Researcher: The target is PlyM22, with this sequence: MARAKGLSRNMAAFLDMIGWSEIGDKLLAVSDDGYNVIVGSTPTKPKLFDDYAAHPQIYVKSVNSTAAGRYQILGKYATHYMAQLKLPDFAPASQDKIAIQLIRECKAVQLIEDGHIGRAITACKSRWASFEGAGYGQREHSIDDLISHFIAYGGVLAK

The starting nanobody, numbered sequentially along its chain, is: EVQLVESGGGVVQPGRSLRLSCAASGFTFAGLAMHWVRQAPGKGLEWIGNIYPTGTTKYNPSLKSLVTISRDDSTNTLYLQMNSLRAEDTAIYYCARPGRGIREGDDYLRSLEYWGKGTLVTVSS

Modelled complex:
């Protein structure tokens, strides 16, 4: 569940959908709801960080990535957005705010609020490797599965 | 300076309950997983459990039914509730926090960098 305050119903559900898509149910359950997950983790061999003062900035050679947290944010993006948004840490609420800024840059905020979730997912596919059509060579979830989770998390589709 | 100060220890009779507190200062308490660990006389360290900033708790399976960990981020305080205490629960109880770095799986003790001095709990009739 997203932790930033003041989130709309649909934005919170969209963030929860991203968390499911990037981390998966089993790894969410054995971590701090995905917020402390380092890339390359599996449910049986999780790699976790437990100090949220900053992004861990750990390069995992086997997957060639620094991705960390519930939304799998790259180390250089965390550095950039924490400065831009004046975030004091990389705690759950701060991670949520970075993800929302990425969504805003994809021009998907209004799509999400209006319940046009398939279009929102497509608009954001360059930001999250697990989205259908992302094209990063990693496991992708179908838009139908993503929308199903958005709804399960309390999201509301457009009429 | 990181400080962790445990309190609430003492002598209790078997079958009673006890709540321990840990006052934290010198760091952003709300941003860290916080842990309880105990050491019985002549024994090694035994991890009890932790609580994440999200409120999610994880427990040592052997102690899961006996303990509850909570936190109050407004007072920077970590709590351990222990129920139905037995003589084997006699131990020094420590509050601890992790350092930076990767924790692999459930290797909690190796990840803990800062420790309080502990509070002694003696369960005796």
């Amino acid at each position: 569940m997203a932790r930033a305050k003041g989130l709309s119903r649909n934005m919170a559900a969209f963030l929860d959908m991203i968390g499911w898509s990037e981390i998966g149910d089993k790894l969410l359950a054995v971590s701090d709801d995905g917020y402390n997950v380092i890339v390359g983790s599996t449910p049986t061999k999780p790699k976790l960080f437990d100090d949220y003062a900053a992004h861990p900035q750990i390069y995992v050679k086997s997957v060639n990535s620094t991705a960390a947290g519930r939304y799998q944010i790259l180390g250089k993006y965390a550095t950039h957005y924490m400065a831009q948004l004046k975030l004091p840490d990389f705690a759950p609420a701060s991670q949520d705010k970075i993800a929302i800024q990425l969504i805003r840059e994809c021009k998907a905020v209004q799509l999400i609020e209006d319940g046009h979730i398939g279009r929102a997912i497509t608009a954001c596919k360059s930001r999250w490797a697990s989205f259908e059509g992302a094209g990063y060579g990693q496991r992708e979830h179908s838009i139908d599965d993503l929308i199903s989770h958005f709804i399960a998390y309390g999201g509301v589709l457009a009429k | 300076e990181v400080q962790l100060v445990e309190s609430g220890g003492g002598v209790v009779q078997p079958g009673r309950s006890l709540r321990l507190s840990c006052a934290a200062s010198g760091f952003t308490f709300a941003g860290l997983a916080m842990h309880w660990v105990r050491q019985a006389p002549g024994k090694g360290l035994e991890w009890i459990g932790n609580i994440y900033p999200t409120g999610t708790t994880k427990y040592n399976p052997s102690l899961k039914s006996l303990v509850t960990i909570s936190r109050d981020d407004s007072t920077n305080t970590l709590y351990l509730q222990m129920n139905s205490l037995r003589a084997e629960d006699t131990a020094i109880y420590y509050c601890a926090r992790p350092g930076r770095g990767i924790r692999e799986g459930d290797d909690y003790l190796r990840s803990l960098e800062y420790w309080g001095k502990g509070t002694l709990v003696t369960v005796s009739s």

Modeller: Every structure and every change in binding described here is a prediction, not a measurement.

Researcher: What does p.Arg97Tyr + p.Ile102Thr do to the binder?

Modeller: This candidate is expected to be a weaker binder than the start, which remains our baseline. In the starting CDR3, Arg97 forms a salt bridge with target Asp51, and Ile102 rests against target Ile38, Lys47 and Ile58. Losing the charge or the hydrophobic surface could matter, but the candidate has no reliable pose to show which.

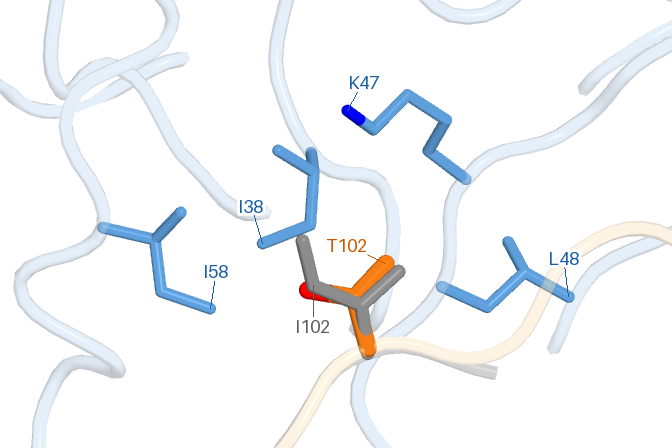
The p.Ile102Thr site, with the old side chain in gray, the new one in orange and target Ile38, Lys47, Leu48 and Ile58 in blue. In every panel, a dashed line is a polar contact in that particular model; the text goes by what most predictions agree on, which may be fewer bonds.

Researcher: How about p.Tyr52Val + p.Ile102Ala?

Modeller: A weaker binder is expected again. Binder Tyr52, in CDR2, normally lies against target Asp32. Both replacements shrink side chains that touch the target, so lost packing is plausible, although the new contacts cannot be modelled with confidence.

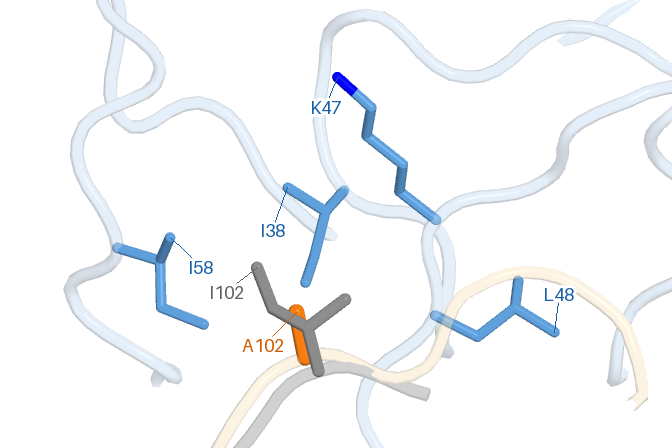
The p.Ile102Ala site beside target Ile38, Lys47, Leu48 and Ile58.

Researcher: And p.Gly31His + p.Pro53Val?

Modeller: That is expected to be a much stronger binder, and it becomes the baseline. In CDR1, His31 keeps glycine's backbone hydrogen bond with target Tyr52, while adding packing against target Tyr52, Ala53 and Asp89 and a hydrogen bond to Asp89. In CDR2, Val53 retains proline's contact with target Tyr52, reaches target Pro92 and makes a backbone hydrogen bond to target Asp32. Unlike proline, valine has an amide hydrogen to donate.

Elsewhere, binder Arg100 takes over from Arg97 in the salt bridge with target Asp51. Target Asp50 gains a backbone bond with binder Gly101 but loses its bond with Ala33 and its salt bridge with Arg103. Binder Tyr52 also reaches target Ser31. Neither replacement can be credited alone.

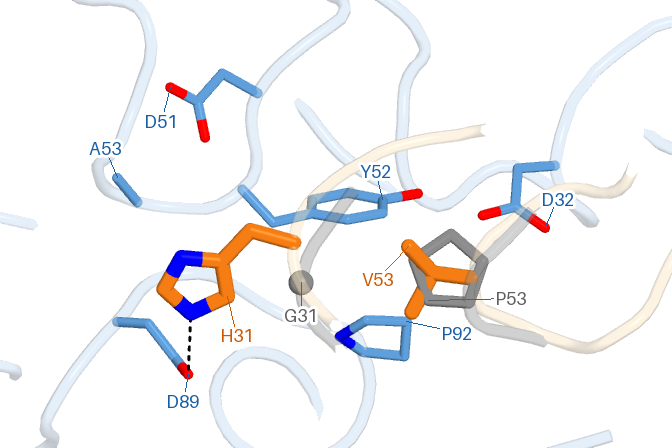
The p.Gly31His + p.Pro53Val sites with target Asp32, Asp51, Tyr52, Ala53, Asp89 and Pro92.

Researcher: What happens with p.Tyr52Val + p.Arg100Tyr?

Modeller: It is expected to be a much weaker binder than the new baseline. Binder Val52 still touches target Asp32 but no longer Ser31. In CDR3, Tyr100 stays against target Asp51 but, being neutral, cannot keep the salt bridge. Binder Gly101 loses its backbone bond with target Asp50, and a restored salt bridge from Arg103 to that residue apparently does not compensate.

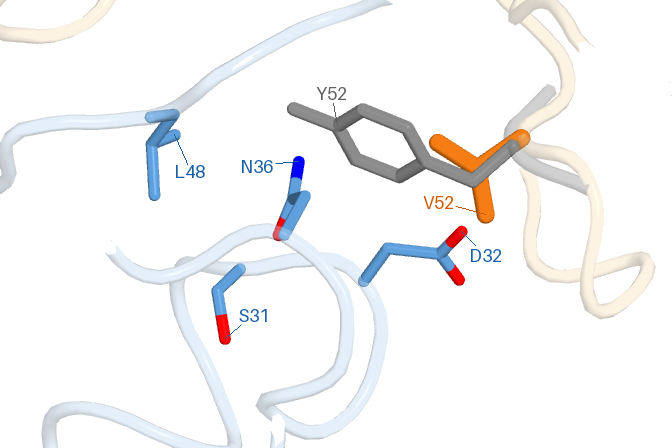
The p.Tyr52Val site with target Ser31, Asp32, Asn36 and Leu48.

Researcher: How does p.Tyr52Trp + p.Gly99Leu compare?

Modeller: The expectation is a weaker binder. Binder Trp52 keeps the contacts with target Ser31 and Asp32 and adds Val30, while Arg103 pairs with target Asp50. In CDR3, Leu99 only grazes that aspartate, as glycine does. These contacts do not explain the decline.

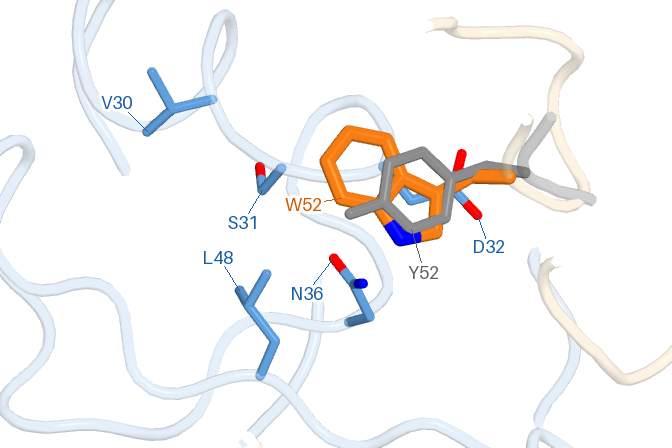
The p.Tyr52Trp site among target Val30, Ser31, Asp32, Asn36 and Leu48.

Researcher: What about p.Thr54His + p.Lys58Met?

Modeller: This CDR2 pair is expected to give a weaker binder. Binder Thr54 nestles among target Arg3, Asp32, Tyr35 and Pro92, hydrogen bonding to Asp32 through both backbone and side chain. His54 keeps only the packing against Arg3 and Pro92, and binder Val53 and Gly101 lose backbone bonds too. Met58 sits more closely against target Val30 than lysine does, and binder Arg103 gains contacts with target Leu48 and Asp50, but the lost hydrogen bonds probably outweigh this.

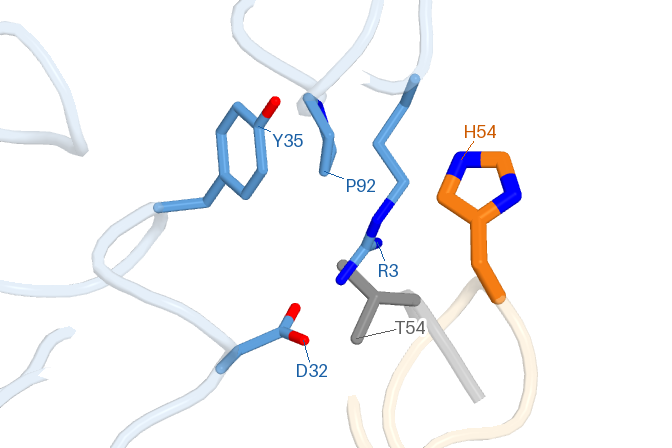
The p.Thr54His site with target Arg3, Asp32, Tyr35 and Pro92.

Researcher: What does p.Arg103Met do?

Modeller: It is expected to make a stronger binder, so Met103 joins the baseline. This CDR3 position bonds backbone to backbone with target Leu48 before and after, and the baseline's arginine has no salt bridge to lose. Nearby, binder Gly101 gains a further backbone hydrogen bond to target Asp50. The benefit may therefore be indirect, through how the loop settles along the target's strand.

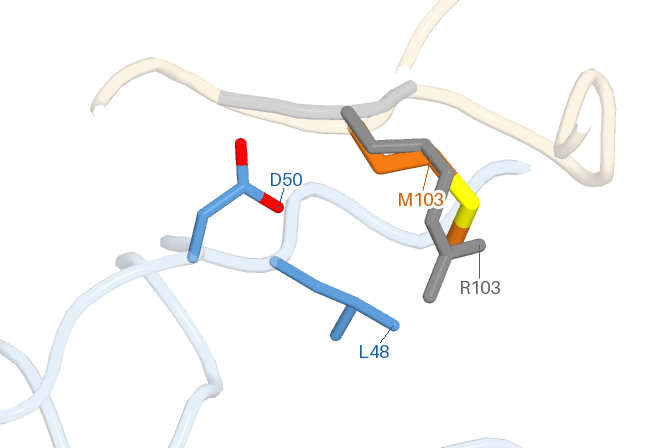
The p.Arg103Met site beside target Leu48 and Asp50.

Researcher: And p.Thr54Leu + p.Gly101His?

Modeller: A much weaker binder is expected. Leu54 keeps the backbone bond to target Asp32, but lacks threonine's hydroxyl for the side-chain bond and loses touch with target Arg3. His101 gives up glycine's hydrogen bonds to target Asp50 and merely skims the surface. Binder Ala33 engages Asp50 instead, while CDR2 trades contacts with target Ala29 and Ser31 for Leu48, and Val53 leaves target Pro92. Either replacement could drive the decline.

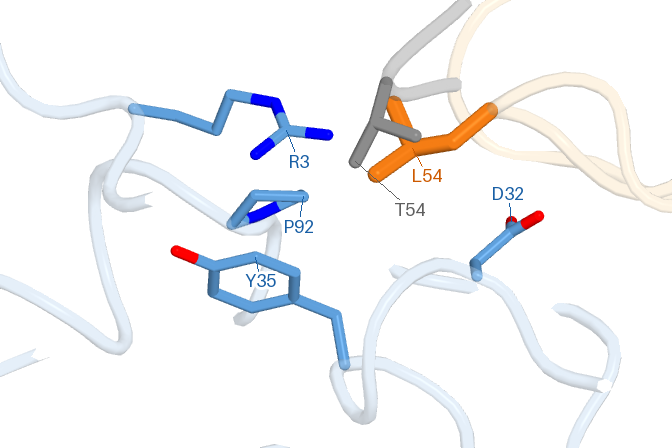
The p.Thr54Leu site with target Arg3, Asp32, Tyr35 and Pro92.

Researcher: How does p.Leu32Val + p.Gly101Pro fare?

Modeller: It too is expected to be a much weaker binder, and its placement is uncertain. In the baseline, Leu32 of CDR1 leans on target Asp51, which a shorter valine might not reach. Proline restricts the backbone and has no amide hydrogen, so it probably disrupts the bonding between binder Gly101 and target Asp50.

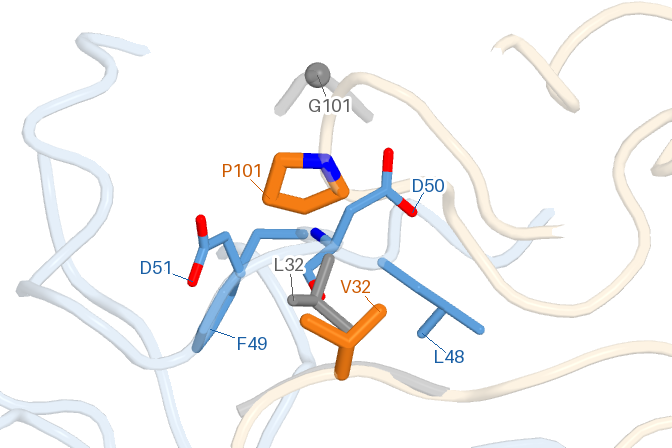
The p.Leu32Val + p.Gly101Pro candidate laid onto the baseline's pose, with target Leu48, Phe49, Asp50 and Asp51.

Researcher: What is the effect of p.His31Asn?

Modeller: The candidate is expected to be a weaker binder. Asn31 preserves the backbone bond and packing with target Tyr52, but loses target Ala53 and Asp89, including the hydrogen bond to the latter. Binder Gly101 also loses its added bond to target Asp50. This isolated replacement suggests that histidine's ring and reach matter beyond simple polarity.

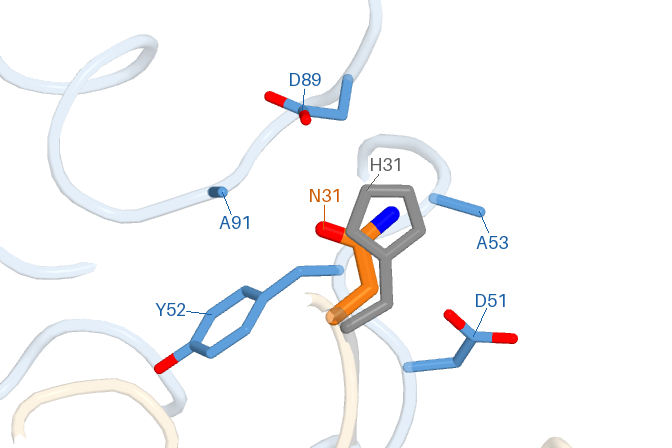
The p.His31Asn site with target Asp51, Tyr52, Ala53, Asp89 and Ala91.

Researcher: And p.Gly99Asp?

Modeller: That is expected to be a much weaker binder. Both residues only brush target Asp50, so the contacts offer no explanation. A negative charge near the target's Asp50 and Asp51 may be repelled, or the loop may need glycine's flexibility, which would also fit the Leu99 candidate.

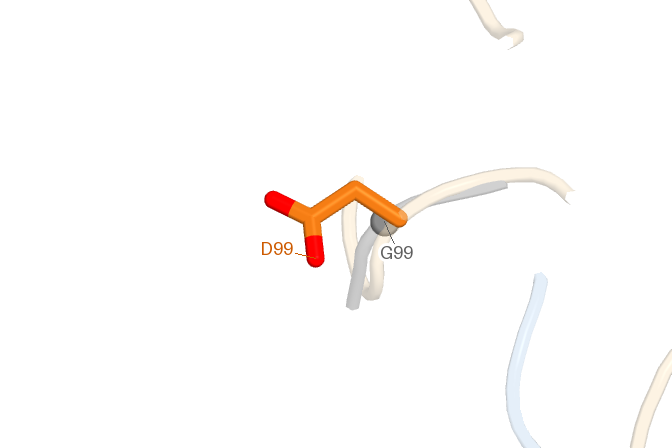
The p.Gly99Asp site, with no target residue near enough to be drawn.

Researcher: What comes of p.Leu32Pro + p.Ile102Val?

Modeller: A weaker binder is the expected result. Pro32 loses leucine's packing against target Asp51 and hardly reaches Asp50. The shorter Val102 holds on to target Ile38 and Lys47 but not Ile58. Binder Arg97 displaces Arg100 as the partner of target Asp51, Glu104 pairs with target Lys47, and Gly101 loses its added bond to target Asp50. Reduced packing at either replaced position may be responsible.

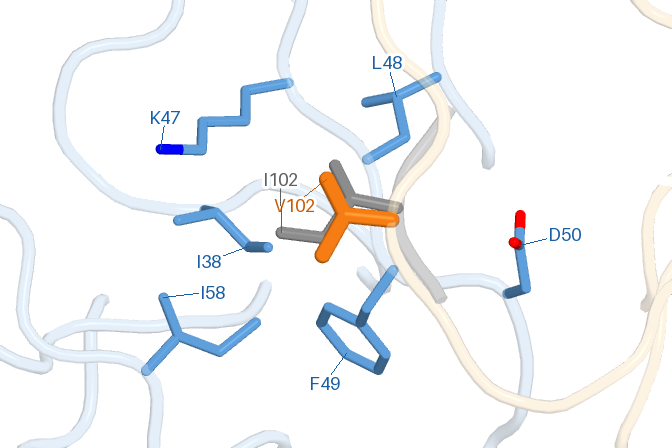
The p.Ile102Val site among target Ile38, Lys47, Phe49 and Ile58.

Researcher: How about p.Gly101Glu + p.Gly105Leu?

Modeller: Together they are expected to make a much weaker binder. These CDR3 glycines bond to the target's backbone, Gly101 at Asp50 and Gly105 at Pro46. Glu101 scarcely touches Asp50 and brings a like charge near it, while Leu105 rests on Pro46 without the hydrogen bond. Side chains here plausibly keep the backbones from pairing.

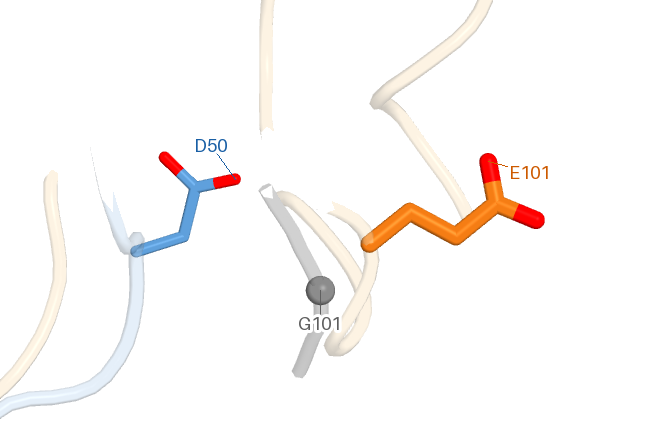
The p.Gly101Glu site beside target Asp50.

Researcher: And p.Tyr52Asn + p.Gly105Met?

Modeller: This one is also expected to be a much weaker binder, with no dependable pose. It removes the aromatic ring lying against target Ser31 and Asp32 and adds bulk where the binder's backbone meets target Pro46. Either could be costly, though that is inferred only from the baseline.

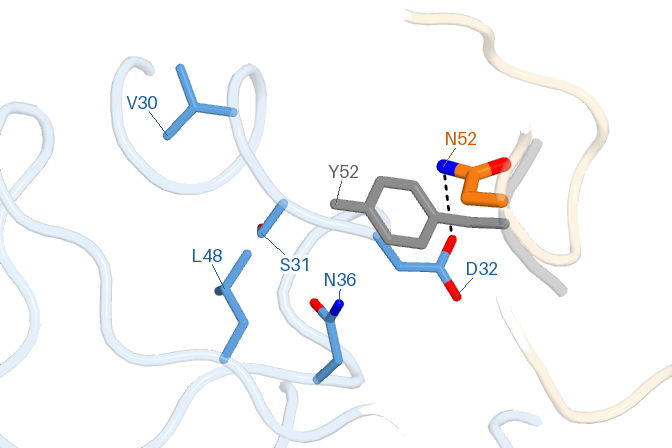
The p.Tyr52Asn site with target Val30, Ser31, Asp32, Asn36 and Leu48.

Researcher: What happens with p.Leu32Phe + p.Ile102Tyr?

Modeller: A stronger binder is expected, and both replacements enter the baseline. Phe32 covers target Asp50 as well as the Asp51 that leucine touches. Tyr102 retains isoleucine's contacts with target Ile38, Lys47 and Ile58, adds Phe49, and makes a backbone hydrogen bond to target Asp50. Binder Glu104 shifts from target Lys47 to Lys45. The broad aromatic rings seem to cover more of this surface, though their contributions cannot be separated.

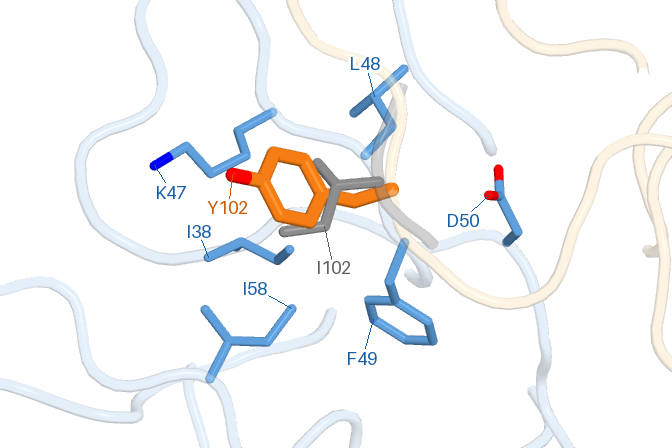
The p.Ile102Tyr site among target Ile38, Lys47, Phe49, Asp50 and Ile58.

Researcher: What does p.Lys58Asp do?

Modeller: It is expected to yield a much weaker binder. In this baseline, binder Lys58 donates a hydrogen bond to the backbone of target Ala29 and lies along Val30. Aspartate is shorter, cannot donate that bond and reverses the charge. These are likely reasons, but no trustworthy pose confirms them.

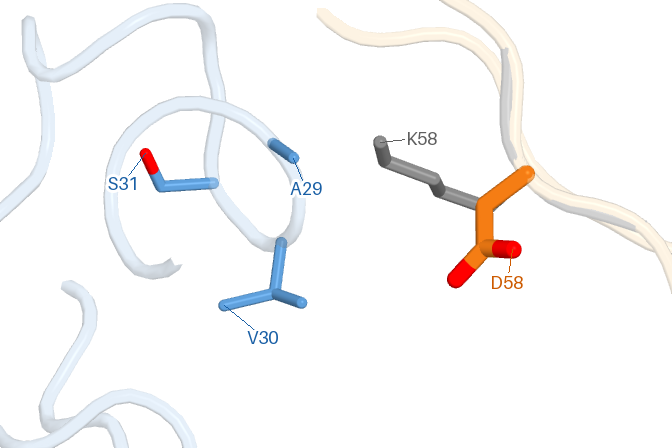
The p.Lys58Asp candidate laid onto the baseline's pose, with target Ala29, Val30 and Ser31.

Researcher: How does p.Phe32Ile + p.Thr54Asp compare?

Modeller: The expectation is a much weaker binder, whose contacts remain uncertain. Ile32 removes the ring covering target Asp50 and Asp51. Asp54 puts a carboxylate where threonine's hydroxyl bonds to target Asp32, probably exchanging a hydrogen bond for repulsion.

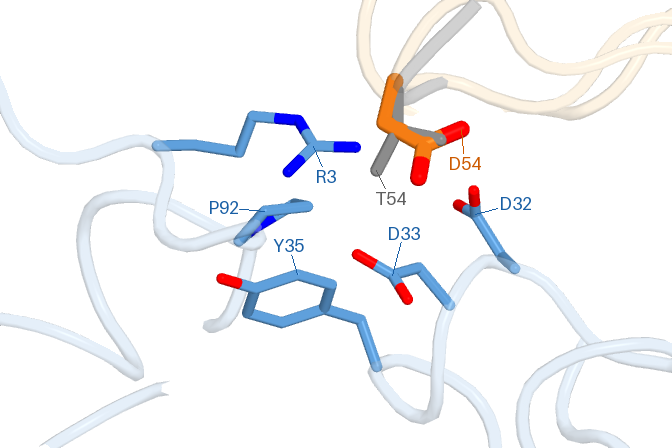
The p.Thr54Asp site laid onto the baseline's pose, with target Arg3, Asp32, Asp33, Tyr35 and Pro92.

Researcher: And p.Tyr52Gln + p.Gly101Met?

Modeller: That candidate is expected to be a much weaker binder and cannot be placed reliably. Flexible glutamine may not reproduce tyrosine's flat contact with target Ser31 and Asp32, and methionine may crowd the backbone bonds to target Asp50. The baseline stands.

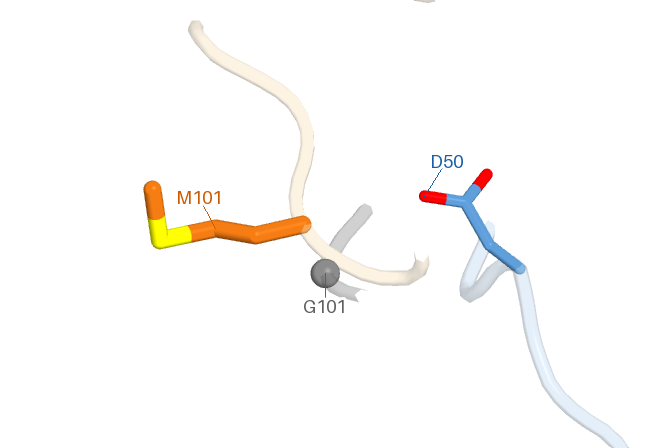
The p.Gly101Met site laid onto the baseline's pose, beside target Asp50.

Researcher: Which design ranks best overall?

Modeller: The one carrying p.Gly31His + p.Leu32Phe + p.Pro53Val + p.Ile102Tyr + p.Arg103Met. It is expected to be a much stronger binder than the start, and its interface is predicted with confidence.

Its sequence is: EVQLVESGGGVVQPGRSLRLSCAASGFTFAHFAMHWVRQAPGKGLEWIGNIYVTGTTKYNPSLKSLVTISRDDSTNTLYLQMNSLRAEDTAIYYCARPGRGYMEGDDYLRSLEYWGKGTLVTVSS

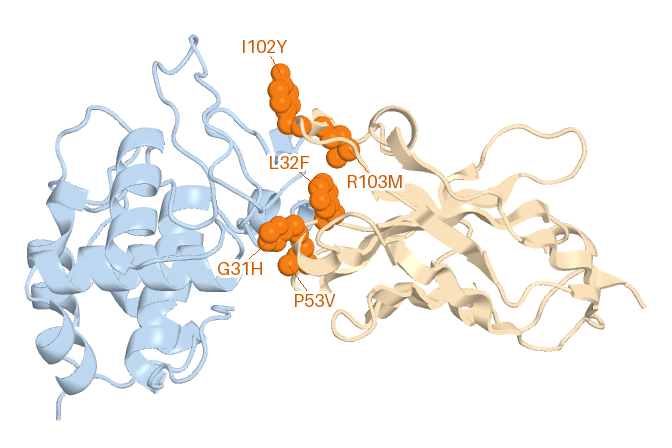
The whole final complex, with the target in pale blue, the binder in pale orange and side chains that differ from the start as orange spheres.

Researcher: So what does this target want from a binder?

Modeller: The predictions favor a CDR3 that pairs with the target's backbone, with binder Gly101, Met103 and Gly105 meeting target Asp50, Leu48 and Pro46 respectively. Methionine is preferred to arginine at 103. Around that pairing, the best design has aromatic Tyr102 on the hydrophobic patch of target Ile38, Phe49 and Ile58, positive Arg100 at target Asp51, and negative Glu104 at target Lys45.

In CDR1, they favor His31 reaching target Asp89, alongside aromatic Phe32. In CDR2, they favor the ring of binder Tyr52, the backbone of Val53 and the small hydroxyl side chain of Thr54 gathered around target Asp32, with long, positive Lys58 reaching target Ala29.

The clearest things to avoid are aspartate at binder positions 58 or 99 and asparagine at 31, each seen in isolation. Paired replacements also argue, less directly, against giving up the binder's glycines at 101 and 105, shrinking its side chains at 32 and 102, or replacing its Tyr52, Thr54 or Arg100.